Redesigning a minibinder against SycN

The target is the type III secretion chaperone SycN from Paracoccaceae.

Target sequence: MSRLGNAAKSTISQFAGTLGLTARESEDGSFGFDFSETGRLTVMPDSEGRHVLVSITRRTMLDGVVALARLAAMAGPLPDGRMVQAGLTSTDQPVLVIALPDQDFSVPTLDRALNDLRAIYDSLGF

Starting binder: MRFEILIFLFFRGFPDPKEGAREQRKEFKENIDKIAREQGIDPEKLRKIMDDIFDRLEEVLSQ

Predicted starting complex, target first:
């Protein structure tokens, strides 16, 4: 399991500070934030440690695979070269993910990723 | 607790969702050992889980 580098942790702490929050690293190396409307934001390294994965989950009463199919229909390559993917957790809950290269991970790019994922969920009524 | 996203999919860029699902299922099968190693899971267990997910997905997409 890779861990986020010091620059990425500093970015996450700065992001949390803009919201009046304190960033806390979980035992698995991830950072999580609960937002009442957006859902749960999770930031974690990819397996090789070259990207930061930004994910949002929202609770749903839909069957997990039905939700996955709907999210995946909105997922794919973006014009700027980022990739949106839809996933399914071990607890059958859907998730949206964007991978950001380490060198591109900053408060503005994290904020943009958050808003892009939020927009997909909002468009589908999740 | 280990972060537990089991599958990553997208359908934009494929001719239709059924084709996207089939192509990505093929890619998963080609990479199952690597994926299982990265997640610390038995490859045969991962294969069964992923086959179940893709079978369900393809059924949903056929409706």
């Amino acid at each position: 399991m890779s861990r986020l580098g010091n620059a990425a942790k500093s970015t996450i702490s700065q992001f949390a500070g803009t919201l009046g929050l304190t960033a806390r690293e979980s035992e698995d190396g991830s950072f999580g934030f609960d937002f009442s409307e957006t859902g749960r934001l999770t930031v974690m390294p990819d397996s090789e440690g070259r990207h930061v994965l930004v994910s949002i989950t929202r609770r749903t009463m839909l069957d997990g695979v039905v939700a996955l199919a709907r999210l995946a229909a909105m997922a794919g390559p973006l014009p700027d070269g980022r990739m949106v993917q839809a996933g399914l957790t071990s607890t059958d809950q859907p998730v949206l993910v964007i991978a950001l290269p380490d060198q591109d991970f900053s408060v503005p790019t994290l904020d943009r990723a958050l808003n892009d994922l939020r927009a997909i969920y909002d468009s589908l009524g999740f | 607790m280990r972060f537990e996203i089991l599958i990553f999919l997208f359908f934009r860029g494929f001719p239709d969702p059924k084709e996207g699902a089939r192509e990505q299922r093929k890619e998963f099968k080609e990479n199952i050992d690597k994926i299982a190693r990265e997640q610390g899971i038995d490859p045969e267990k991962l294969r069964k889980i992923m086959d179940d997910i893709f079978d369900r997905l393809e059924e949903v997409l056929s409706q």

Every structure and change in binding described here is computed, not measured.

Q: What is the effect of F11D/V60L on affinity?

A: Predicted affinity drops sharply. Binder loop residue F11 packs against target A72 and A73, and helix residue V60 against target V66. The variant cannot be placed reliably, so its contacts are unknown. A charged aspartate plausibly suits that alanine patch poorly, though V60L may contribute. The starting design remains the running best.

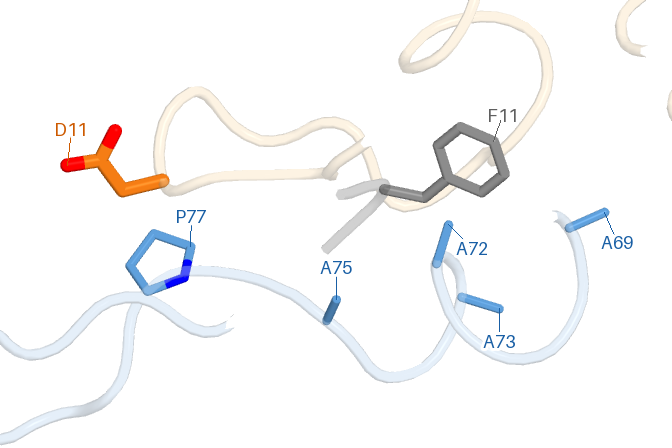
F11D overlaid on the starting pose near target A69, A72 and A73, with the old side chain gray, the new one orange and target residues blue. Throughout, dashed lines are the polar contacts of just the one model drawn; the text follows the consensus of the predictions, so the two can differ.

Q: How does F10P/F11L rank against the running best?

A: Far below it in predicted binding. The binder's F10 ring covers target A75, G76, P77 and M83, a patch that proline only grazes. L11 keeps the backbone hydrogen bond to target A72 but loses A73. Both substitutions shrink the loop's nonpolar footprint, a likely reason for the drop.

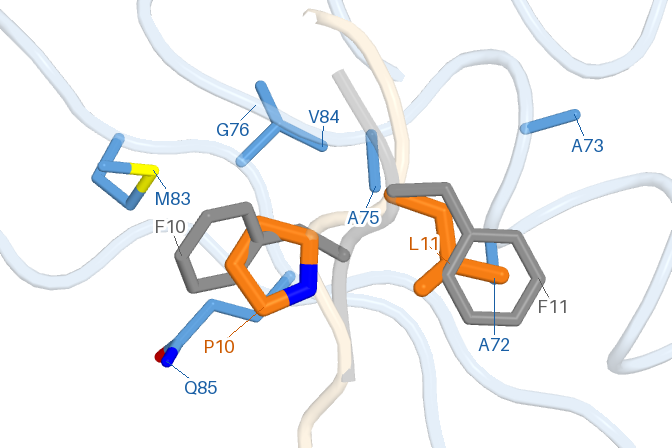
F10P/F11L near target A72, A73, A75, G76 and M83.

Q: Does R2S/I7V reduce affinity?

A: No, predicted affinity holds steady. Binder position 2 only brushes target D28 as either residue. In the binder's strand, valine meets target G87 and L88 just as isoleucine does, so the extra carbon seems dispensable. Neither substitution is kept.

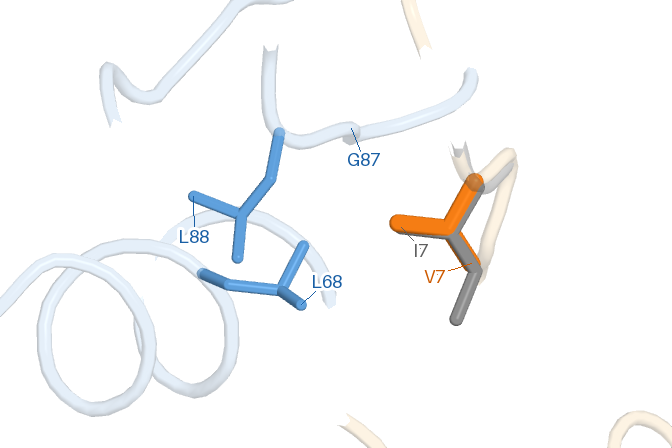
I7V near target L68, G87 and L88.

Q: Should I worry about F8L/E38Q?

A: No, it is expected to enhance binding, and it becomes the running best. Binder L8 retains phenylalanine's packing on target Q85 and V97, while Q38, in the first helix, gives up a hydrogen bond to target S47. Binder I7 gains a backbone hydrogen bond to target L88, and binder F3 now meets target T57 and T89. Leucine may let the strand settle more snugly, but the two substitutions are not tested separately.

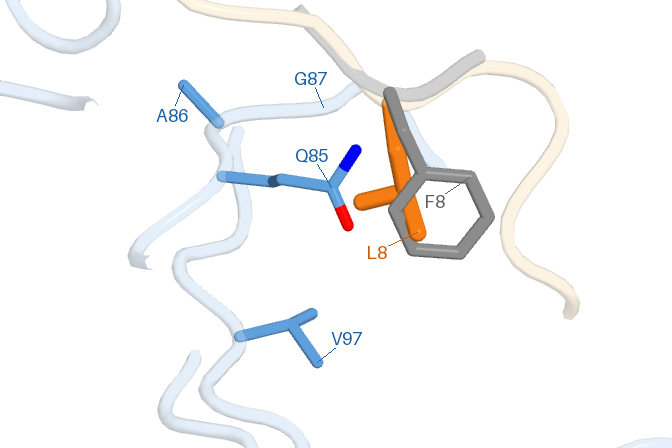
F8L near target Q85, A86, G87 and V97.

Q: A basic question, but what does L8H/Q38N do to affinity?

A: It reduces it in the model. Binder H8 touches target Q85 but not V97, and binder I7's backbone bond to target L88 disappears. Binder N38 gains packing on target S47. The more polar histidine is probably a poorer partner for valine than leucine is.

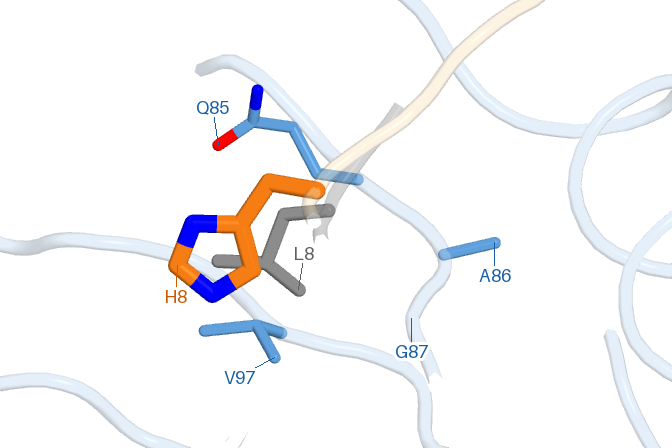
L8H near target Q85 and V97.

Q: Does R2Y/F10S make the binder less effective?

A: Yes, predicted binding is much weaker. Binder Y2 only skims target D28, S30 and T42. Binder S10 keeps target A75 but loses G76, P77 and M83, suggesting that a small polar side chain cannot stand in for the ring.

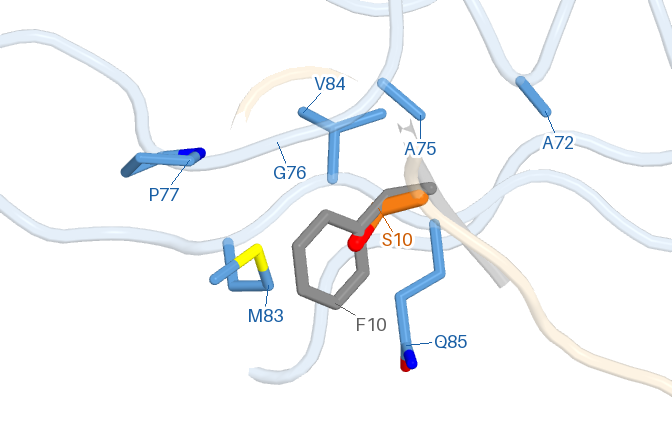
F10S near target A75, G76, P77 and M83.

Q: What effect does M1S/F3P have on affinity?

A: Predicted affinity increases, making this the new running best. Binder M1 has no stable contact, whereas S1 hydrogen-bonds through its backbone to target S26. Binder P3 trades phenylalanine's contacts with target T57 and T89 for T42 and M44.

Between them, the unchanged binder R2 now packs on target M1 and hydrogen-bonds to the backbone of target S2 and D28. Proline restricts backbone motion and may hold this end of the binder in place, though the gain belongs to the pair.

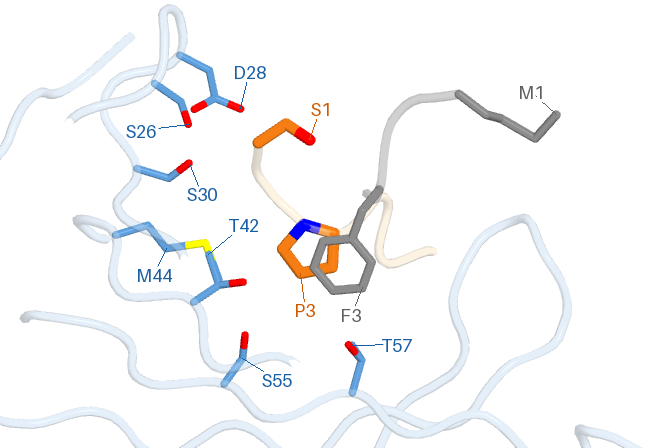
M1S/F3P near target S26, T42, M44 and T57.

Q: Where does L6Y/F10G rank against the running best?

A: Far lower, by prediction. Binder Y6 keeps the strand's backbone bond to target L88 and its packing on S90, but loses T89. With no side chain, binder G10 hardly meets the patch that phenylalanine covers. Glycine may also loosen the loop.

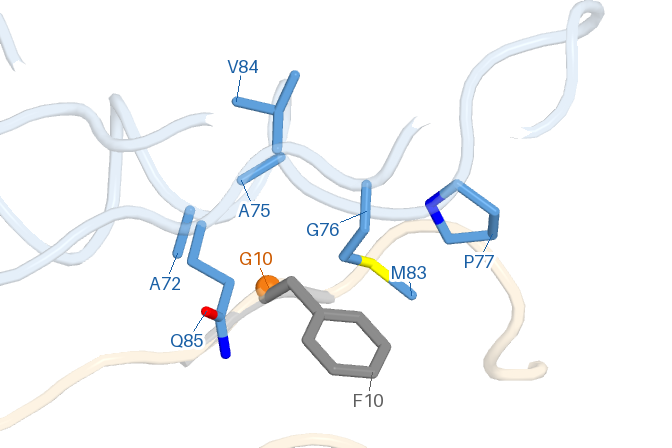
F10G near target A75, G76, P77 and M83.

Q: Does E4K/F10G lower affinity?

A: Yes, predicted affinity falls. Binder K4 retains the backbone bond to target S90, while glutamate's additional hydrogen bond gives way to packing. G10 again leaves target P77 and M83 uncovered, and a new backbone bond from binder F11 to target A75 apparently cannot compensate.

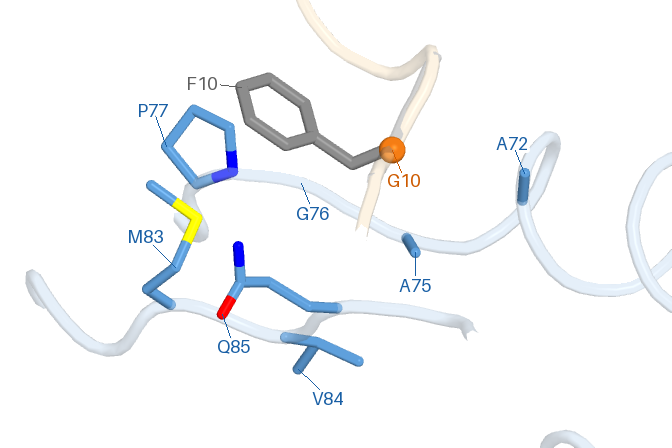
F10G beside target A72, A75, P77 and M83.

Q: Is E4K/L6Y cause for concern?

A: No, it seems to leave predicted binding alone, and the running best stays. Binder K4 and Y6 preserve their backbone bonds to target S90 and L88, and Y6 packs on T89 and S90 as leucine does. Backbone bonding may explain this tolerance. Since these two are harmless together, F10G is the likely cause of the previous two losses.

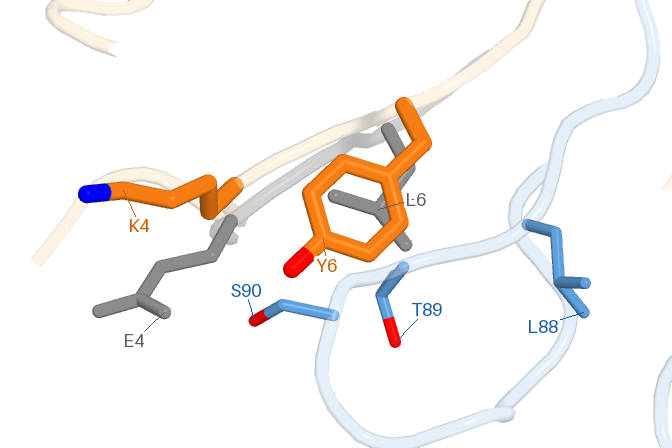
E4K/L6Y near target L88, T89 and S90.

Q: What does E4K/F14Y do to affinity?

A: It leaves computed affinity about the same, and is not carried forward. Binder K4 again holds target S90 through its backbone. Binder loop position 14 makes no lasting target contact with either ring, so the added hydroxyl appears to have little to offer.

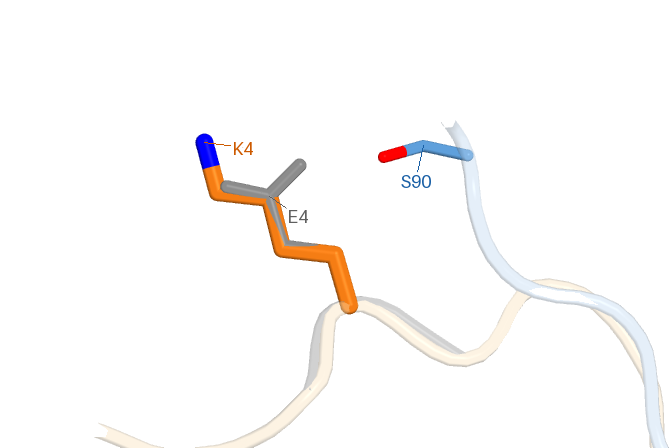
E4K beside target S90.

Q: Does L6M/L57F make the binder less effective?

A: Yes, far less in the model. Binder M6 keeps its backbone bond to target L88 but loses T89. In the second helix, binder F57 adds target L68 to leucine's contacts with V65 and A69. The ring might crowd this helical face, but the contacts do not explain so large a drop.

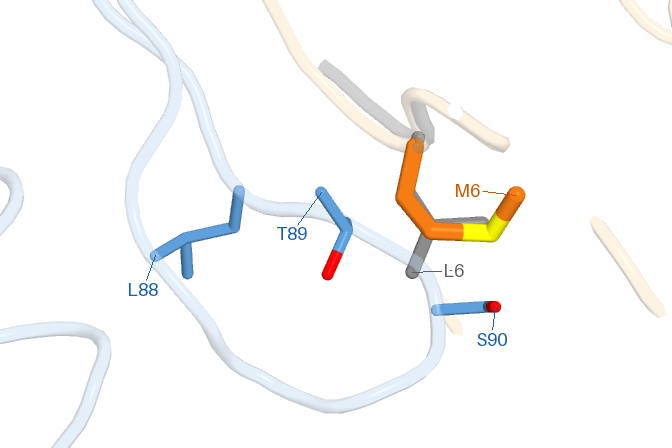
L6M near target L88, T89 and S90.

Q: What is the effect of S1T/I5Y on affinity?

A: Predicted affinity decreases. Binder T1 keeps the backbone bond to target S26. Binder Y5 still meets target V95 and also reaches M44, but its neighbors suffer: binder L6 loses target T89, and binder I7 stops packing on target L88. The bulkier ring may nudge the strand out of position.

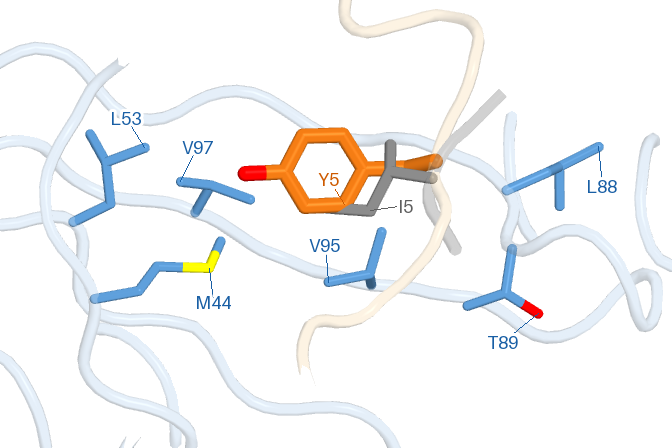
I5Y near target M44, L88, T89 and V95.

Q: How does F11S/R12Q rank against the running best?

A: Below it in predicted binding. Binder F11 spans target A69, A72 and A73, whereas serine holds only A72. Binder Q12 preserves arginine's contacts with target M74 and A75 and adds a hydrogen bond to the A73 backbone. Lost nonpolar coverage at position 11 is the likelier cause.

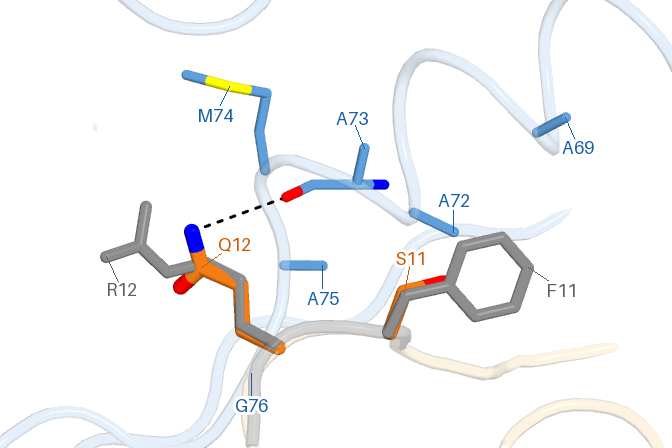
F11S/R12Q near target A69, A72, A73, M74 and A75.

Q: Does L8V/R56Y reduce affinity?

A: Yes, predicted affinity falls steeply. The shorter binder V8 no longer reaches target V97. In the second helix, binder Y56 still packs on target V65, but replaces arginine's salt bridge to target D63 with a hydrogen bond from a neutral side chain. Either loss could matter.

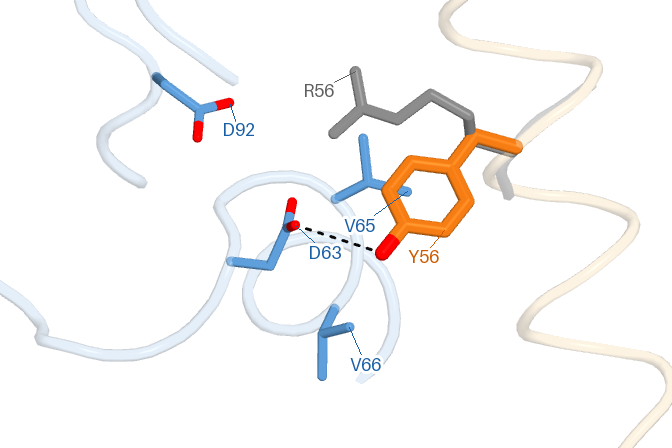
R56Y near target D63, V65, V66 and D92.

Q: Should I worry about R2P/L8G?

A: Yes, binding is predicted to worsen. Binder P2 has neither arginine's reach nor a backbone NH, and its hydrogen bonds to target S2, D28 and S30 vanish. Binder S1 and P3 lose their contacts too. Binder G8 loses target V97 and only grazes Q85, so both sites plausibly contribute.

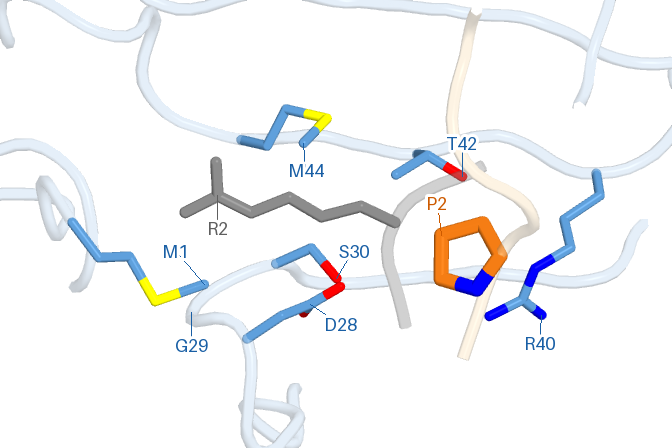
R2P near target M1, D28, S30 and M44.

The best design overall carries M1S/F3P/F8L/E38Q. It has a confidently modelled interface and is predicted to bind far better than the starting design.

Final binder: SRPEILILLFFRGFPDPKEGAREQRKEFKENIDKIARQQGIDPEKLRKIMDDIFDRLEEVLSQ

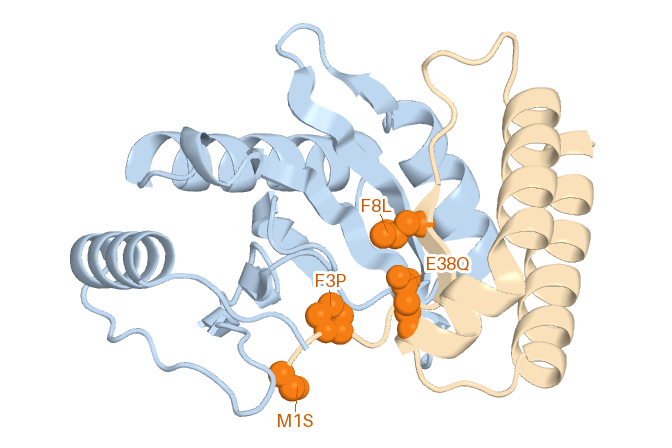
The final complex, with the target pale blue, the binder pale orange and the side chains that differ from the start as orange spheres.

The predictions favor a binder whose residues 4 to 9 run along the target's strand, making backbone hydrogen bonds to target A86, L88 and S90. Binder position 8 does best with leucine, a nonpolar side chain long enough to reach target V97. The following loop favors large nonpolar rings, with binder F10 over target A75, G76, P77 and M83, and binder F11 over target A69, A72 and A73.

At the binder's N-terminus, the favored arrangement is S1 and P3 flanking an R2 that bonds around target D28. In the second helix, it is a positive R56 facing target D63, with L57 against target V65 and A69.

There appears to be some freedom at binder positions 4, 7 and 14, and for tyrosine at 6. The predictions discourage smaller or polar replacements at 10 and 11, and histidine, valine or glycine at 8. Proline at 2 and aromatic rings at 5, 56 or 57 also look unpromising, although each is tested only once and alongside another substitution.